# Fitting a nanobody to a lipoyl-binding domain

How does a binder cover a surface where greasy side chains sit among hydroxyls and carboxylates? Burying the former is favorable, but polar groups stripped of water need new partners. The target here, a lipoyl-binding domain-containing protein from Pseudomonadota, presents this mixture across its strands and neighboring loops.

Nothing was tested at the bench: all structures and effects on binding are computed predictions.

Target sequence: MTDIIIPTNLWEEDVETVITTWLVNDGATVEKGALIAEIMTAKVQYEIHAPASGTVAIKEKADAVVSKGAVIGTIA

Starting nanobody: QLQLVESGGGLVQAGGSLRLSCTASGSTVTMGWFRQGPGKEREFVAVIIVSSGSTYYVDSVKGRFTISRDNAKNTLYLQMNSLKSEDTAVYYCAARSLREPETKYWGKGTRVTVSS

Here is the predicted structure of the unmutated complex.
Amino acid sequence: MTDIIIPTNLWEEDVETVITTWLVNDGATVEKGALIAEIMTAKVQYEIHAPASGTVAIKEKADAVVSKGAVIGTIA
Amino acid sequence: QLQLVESGGGLVQAGGSLRLSCTASGSTVTMGWFRQGPGKEREFVAVIIVSSGSTYYVDSVKGRFTISRDNAKNTLYLQMNSLKSEDTAVYYCAARSLREPETKYWGKGTRVTVSS
Repeated sequence: MTDIIIPTNLWEEDVETVITTWLVNDGATVEKGALIAEIMTAKVQYEIHAPASGTVAIKEKADAVVSKGAVIGTIA
Repeated sequence: QLQLVESGGGLVQAGGSLRLSCTASGSTVTMGWFRQGPGKEREFVAVIIVSSGSTYYVDSVKGRFTISRDNAKNTLYLQMNSLKSEDTAVYYCAARSLREPETKYWGKGTRVTVSS
């Protein structure tokens, strides 16, 4: 089981991030590297790719405000 | 394949307004606008989530730009008010299709020039 995590080292600012959309449904099977979500900060939109192959469980829904390092879902 | 056709760019004086349009050839899950100014990388401007209608903007345009979408016409709009010279750019429509959401499709762009 692998956590889907908001990156901690892509920008220097300690700013909140919004999950703008999940591009896969809860329970979907994905391959490592597949695009699974888009997030945004005040300045940039960022793409979240699957860290592993498996079944996605969504923990934080679209429109959620999350911080760097937050676990937003898992892959099992 | 999803096709995106932009229109509405032009020359406008600072403080003025323009409305950009983008028509998509098929169903989309997200639609948005990006822009590329002279000598700069392409940057995010705004996005609308088709299912919820939620909109998100980069801070530099908040309060001045409004993204919207006409579901019946599958047409995305960007209303740009209080334009500044730093808004000068080629504006690109972008979308992710319903069938292949992992692929981002781009239009050819429409040029906006803001003169002082």

Residues are numbered sequentially along each chain, not by an antibody scheme. Each candidate was made from the best design so far and compared with it.

## 1. V47→Q/P101→F

Binder V47 grazed target Q45, while binder P101 rested on L23 in a target loop. Replacing them with glutamine and phenylalanine sharply reduced predicted binding. No reliable bound structure emerged, so contacts could not show which mutation was responsible. The starting design stayed.

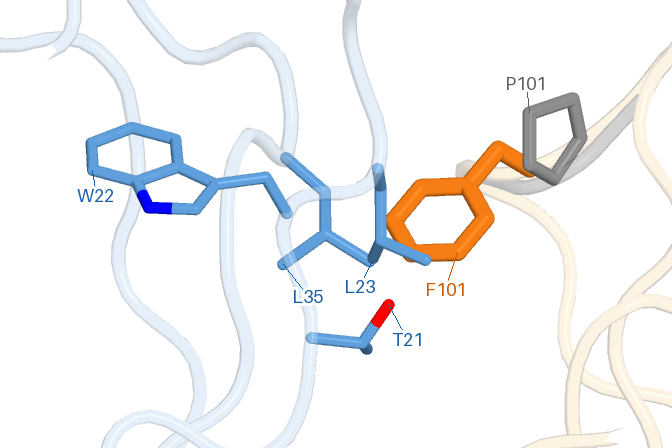
P101→F overlaid on the earlier pose near target T21, W22, L23 and L35, with the old side chain gray, the new one orange and target residues blue. Here and below, any dashes link polar atoms that lie close in one sampled model; a bond that most other predictions lack is treated as absent in the text.

## 2. I49→L/R96→W

Binder I49 lay against target T20 and T21. Binder R96 touched target L23 and L35 and formed salt bridges with E38 and E47. With both mutated, predicted affinity fell steeply, and the nanobody could not be placed with confidence. Losing the arginine's charge was a plausible cause, though the leucine may have contributed.

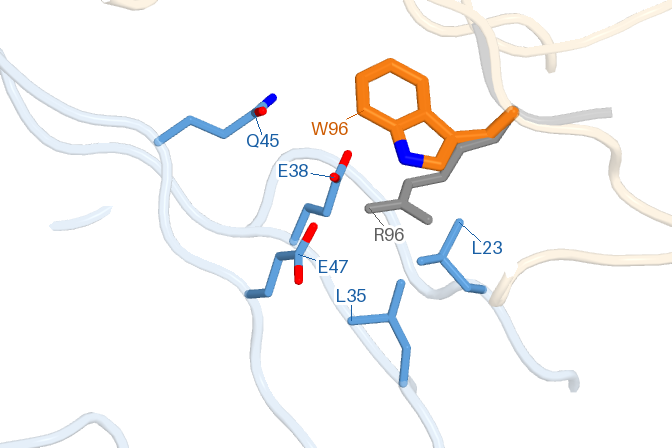
R96→W overlaid on the earlier pose, among target L23, L35, E38, Q45 and E47.

## 3. V47→Q/E102→Q

Both binder residues made only glancing contact, V47 with target Q45 and E102 with target L35. The modelled interface improved greatly, and this became the best design so far.

Binder Q47 hydrogen-bonded to target T20, E38 and Q45, while binder Q102 lay against target L35 and hydrogen-bonded to its backbone. Elsewhere, binder I49 lost contact with target T20. An amide both donates and accepts hydrogen bonds, which probably suited these polar groups, although the gain could not be divided between the mutations. The result also cast suspicion on the phenylalanine in candidate 1.

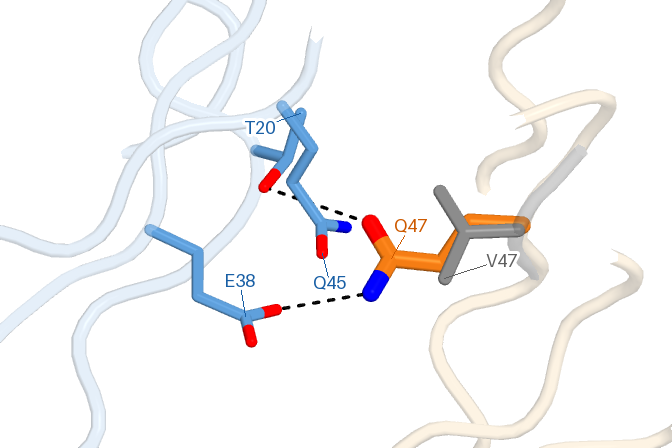
V47→Q with target T20, E38 and Q45.

## 4. R96→N/K104→I

Binder R96 now touched target L23 and paired with E38 and E47, and binder K104 hydrogen-bonded to target Q45. Substituting asparagine and isoleucine was predicted to impair binding severely, and left the binding geometry uncertain. Removing positive charges beside the target's glutamates was the likely problem.

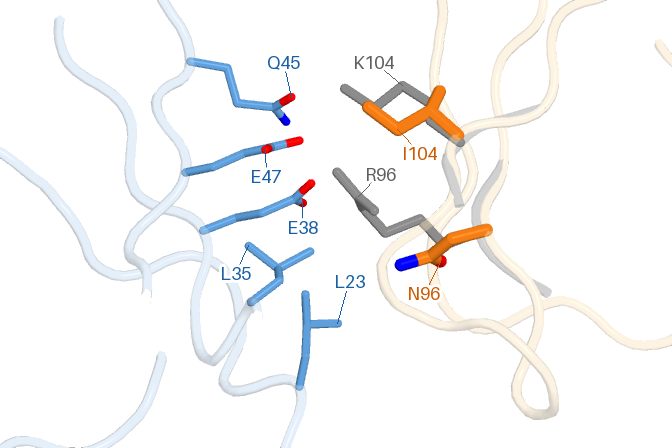
R96→N/K104→I superimposed on the earlier pose, near target L23, E38, Q45 and E47.

## 5. E100→N/K104→R

Binder E100 had no lasting contact with the target, while binder K104 made its hydrogen bond to target Q45. Predicted affinity rose, and both mutations were carried forward.

Binder R104 kept that bond and made a salt bridge with target E38, as the lysine had in the starting design. Arginine's broad guanidinium group may have reached both partners more easily. Binder N100 found no steady partner, but dropping a negative charge near an acidic surface could also have helped.

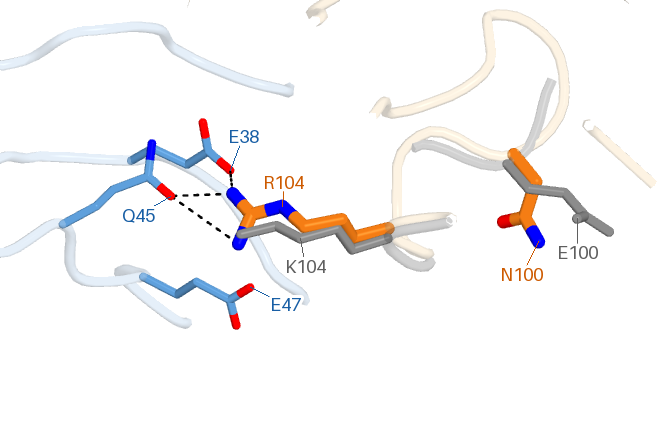
E100→N/K104→R with target E38, Q45 and E47.

## 6. P101→W/R104→H

Binder P101 brushed target L23 and L35, and binder R104 linked target E38 and Q45. With tryptophan and histidine in their places, predicted binding was greatly reduced. There was no dependable complex to inspect. Tryptophan may have been too bulky, while histidine is shorter than arginine and mostly uncharged at neutral pH.

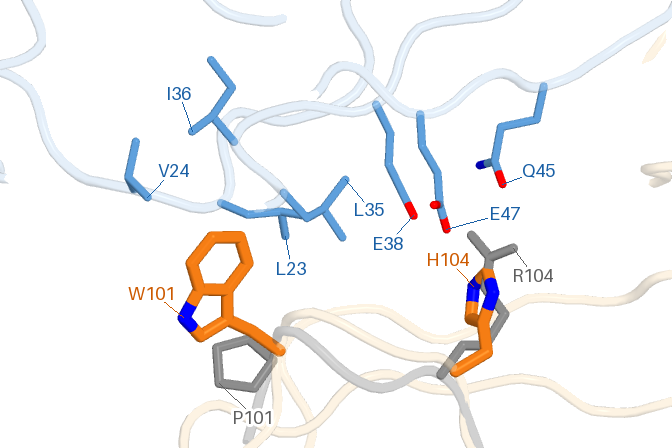
P101→W/R104→H laid onto the earlier pose, near target L23, L35, E38 and Q45.

## 7. T30→Q/Q47→V

Binder T30 just reached target T21, whereas binder Q47 hydrogen-bonded to target T20, E38 and Q45. The modelled interface deteriorated badly. Binder Q30 gained a hydrogen bond to target E38, but the valine merely skimmed target Q45. The new bond apparently could not make up for the lost network.

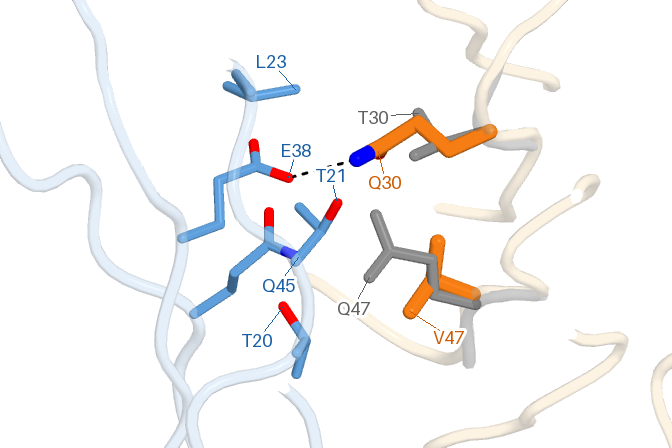
T30→Q/Q47→V with target T20, T21, E38 and Q45.

## 8. Y56→S

Binder Y56 nestled against target V18, T20 and M40 and hydrogen-bonded to D63. Shrinking it to serine made predicted affinity fall sharply, with no trustworthy bound arrangement. Serine retains a hydroxyl, but presumably could neither cover this patch of strand nor reach the aspartate.

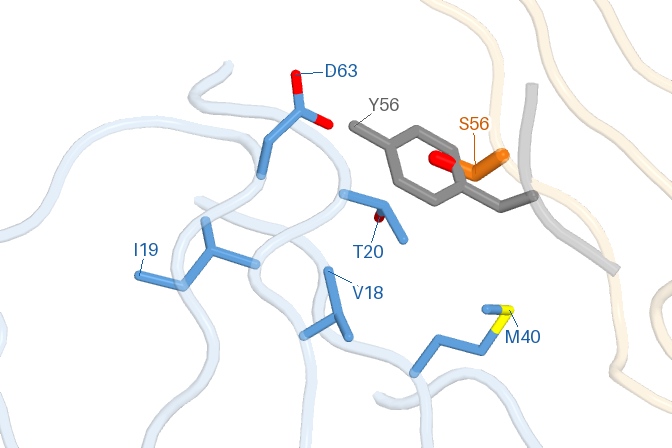
Y56→S with target V18, T20, M40 and D63.

## 9. T30→P/Y56→F

Proline replaced binder T30, at the edge of target T21. Phenylalanine replaced binder Y56, which covered target V18, T20 and M40 and bonded to D63. The pair was predicted to impair binding heavily, and the nanobody's position was unresolved. The missing hydroxyl, proline's constraint on the backbone, or both could have been responsible.

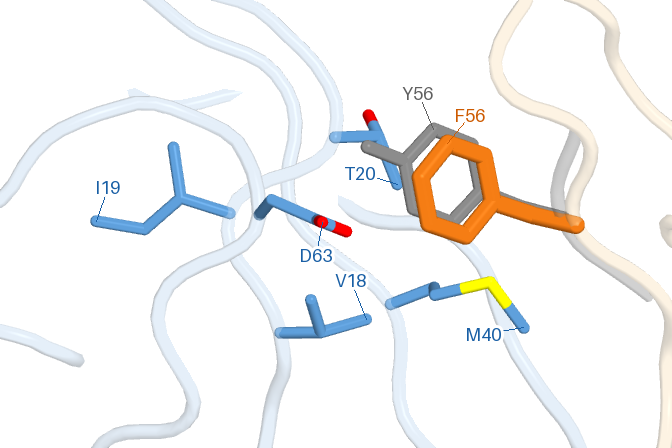
Y56→F overlaid on the earlier pose, beside target V18, T20, M40 and D63.

## 10. Q102→F

Binder Q102 leaned on target L35 and hydrogen-bonded to its backbone. With phenylalanine there, predicted binding was strongly reduced, and no convincing complex formed. A hydrophobic ring might seem a natural neighbor for leucine, but it cannot replace an amide's hydrogen bonding and may not have fitted.

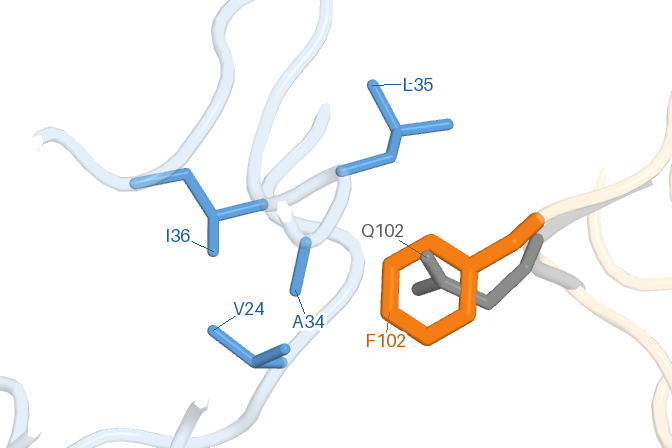
Q102→F placed on the earlier pose, near target V24, A34, L35 and I36.

## 11. Q47→Y/R96→T

Binder Q47 bonded to target T20, E38 and Q45, while binder R96 met target L23, E38 and E47. Predicted affinity fell a long way, leaving no reliable contacts to read. Tyrosine may have crowded the glutamine's site, and threonine lacks arginine's reach and charge.

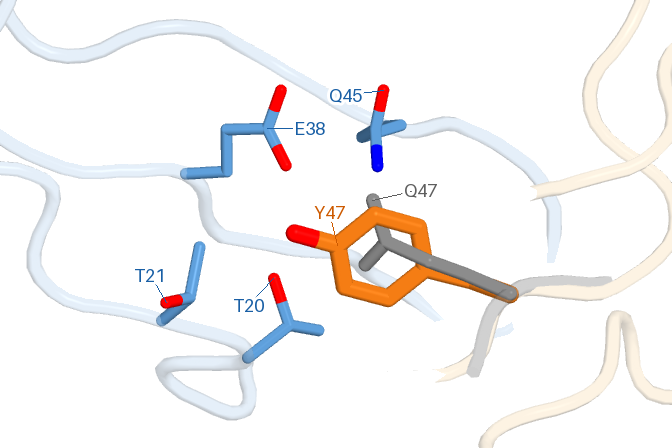
Q47→Y superimposed on the earlier pose, with target T20, T21, E38 and Q45.

## 12. P101→F

Binder P101, in light contact with target L23 and L35, was changed to phenylalanine on its own. This was predicted to impair binding severely, and gave no clear binding mode. Together with candidates 1 and 6, it suggested that a large aromatic ring fitted poorly here.

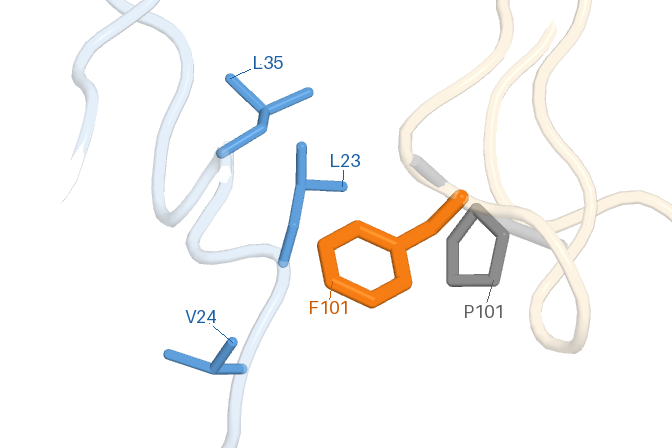
P101→F overlaid on the earlier pose, near target L23, V24 and L35.

## 13. Y56→P/R96→Y

Binder Y56 engaged target V18, T20, M40 and D63, and binder R96 engaged target L23, E38 and E47. Changing both greatly reduced predicted binding. The complex could not be modelled confidently, perhaps because the candidate gave up an aromatic contact in one region and charge pairing in another.

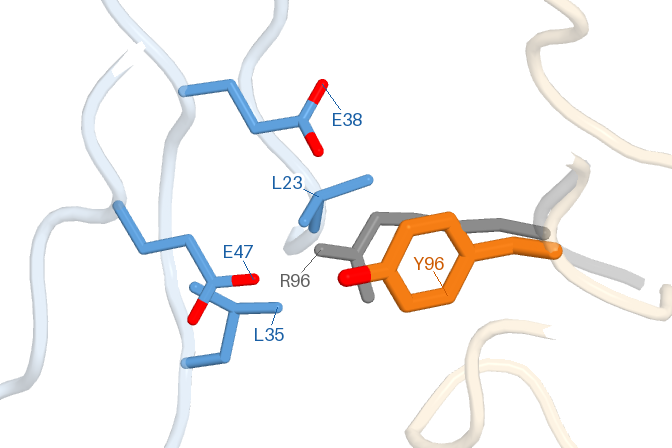
R96→Y laid onto the earlier pose, among target L23, L35, E38 and E47.

## 14. T30→M/Q47→V

Binder T30 grazed target T21, and binder Q47 tied together target T20, E38 and Q45. With methionine and valine, predicted affinity fell steeply, and the bound geometry was uncertain. As in candidate 7, valine's nonpolar side chain was the natural suspect, though position 30 changed both times.

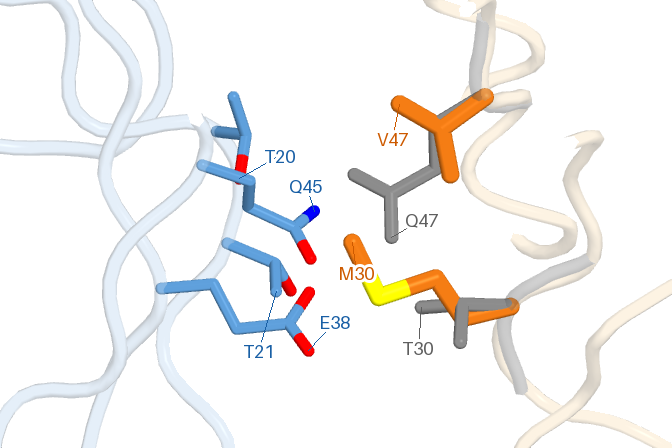
T30→M/Q47→V placed on the earlier pose, with target T20, T21, E38 and Q45.

## 15. R104→S

Binder R104 formed a salt bridge with target E38 and a hydrogen bond with Q45. Serine was predicted to impair binding drastically, and yielded no credible bound structure. This lone mutation supported a role for the arginine itself, probably through its length and positive charge.

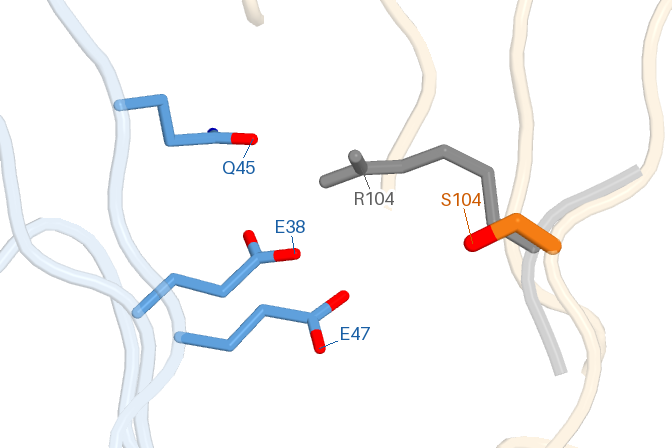
R104→S overlaid on the earlier pose, near target E38, Q45 and E47.

## 16. I49→L/Y56→F

Binder I49 touched target T21, while binder Y56 covered target V18, T20 and M40 and bonded to D63. After these conservative swaps, the modelled interface deteriorated greatly.

Binder L49 touched target T20 as well as T21. Binder F56 preserved the ring's packing but lost the hydrogen bond to target D63. That pointed to the tyrosine hydroxyl, although Y56→F was never tried alone.

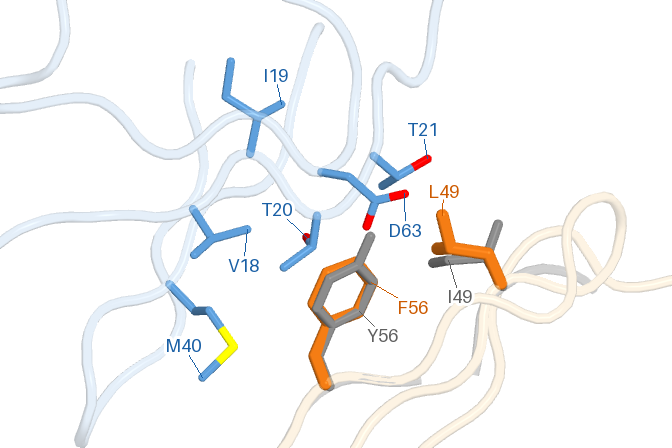
I49→L/Y56→F with target V18, T20, T21, M40 and D63.

## 17. P101→N

Binder P101, still only brushing target L23 and L35, became asparagine. Predicted binding was improved, and the mutation was kept.

Binder N101 settled against target L23 and hydrogen-bonded to its backbone, and binder R96 regained contact with target L35. Asparagine probably offered hydrogen bonding that proline could not, without the bulk of phenylalanine or tryptophan.

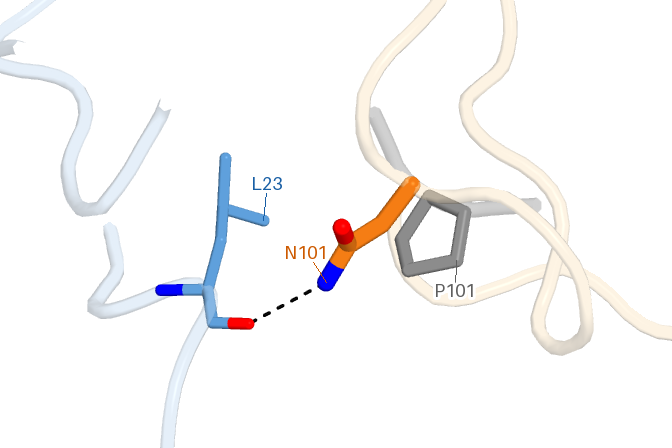
P101→N with target L23.

## The resulting design

Candidate 17 was the best overall, with predicted binding far better than the start's. It carried V47→Q/E100→N/P101→N/E102→Q/K104→R.

Final nanobody: QLQLVESGGGLVQAGGSLRLSCTASGSTVTMGWFRQGPGKEREFVAQIIVSSGSTYYVDSVKGRFTISRDNAKNTLYLQMNSLKSEDTAVYYCAARSLRNNQTRYWGKGTRVTVSS

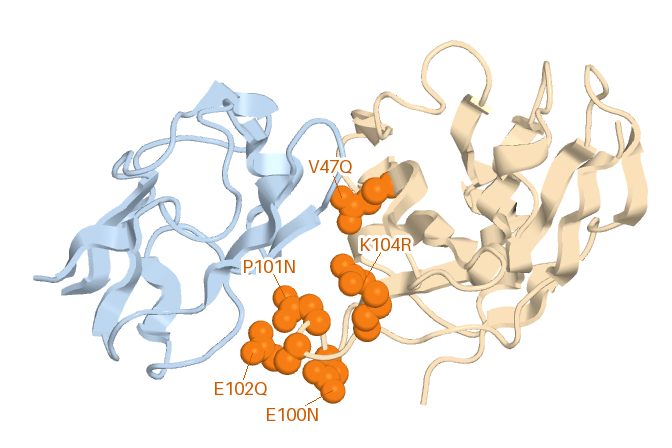
The final complex, with the target pale blue, the binder pale orange and side chains that differ from the start as orange spheres.

## What this target wants

The predictions favor long, positive side chains facing the target's glutamates: binder R96 for target E38 and E47, and binder R104 for target E38 and Q45. Alongside them, they favor glutamine at binder position 47 to satisfy target T20, E38 and Q45. Tyrosine suits binder position 56, with its ring on target V18, T20 and M40 and its hydroxyl toward D63.

At the target's loop leucines, L23 and L35, the preferred partners are binder N101 and Q102, which pair packing with hydrogen bonds to the target backbone. Binder I49 adds contact with target T21. Binder F44 lies on target M40 and Q45, and binder V58 and D59 meet the target loop around A42, but these three were never varied.

The predictions argue against aromatic rings at binder positions 101 and 102, against giving up the charge at 96 or 104, and against removing hydrogen-bonding groups at 47 or 56, although several of these warnings rest on paired mutations. Even beside the target's hydrophobic residues, they favor side chains that give nearby polar groups a partner.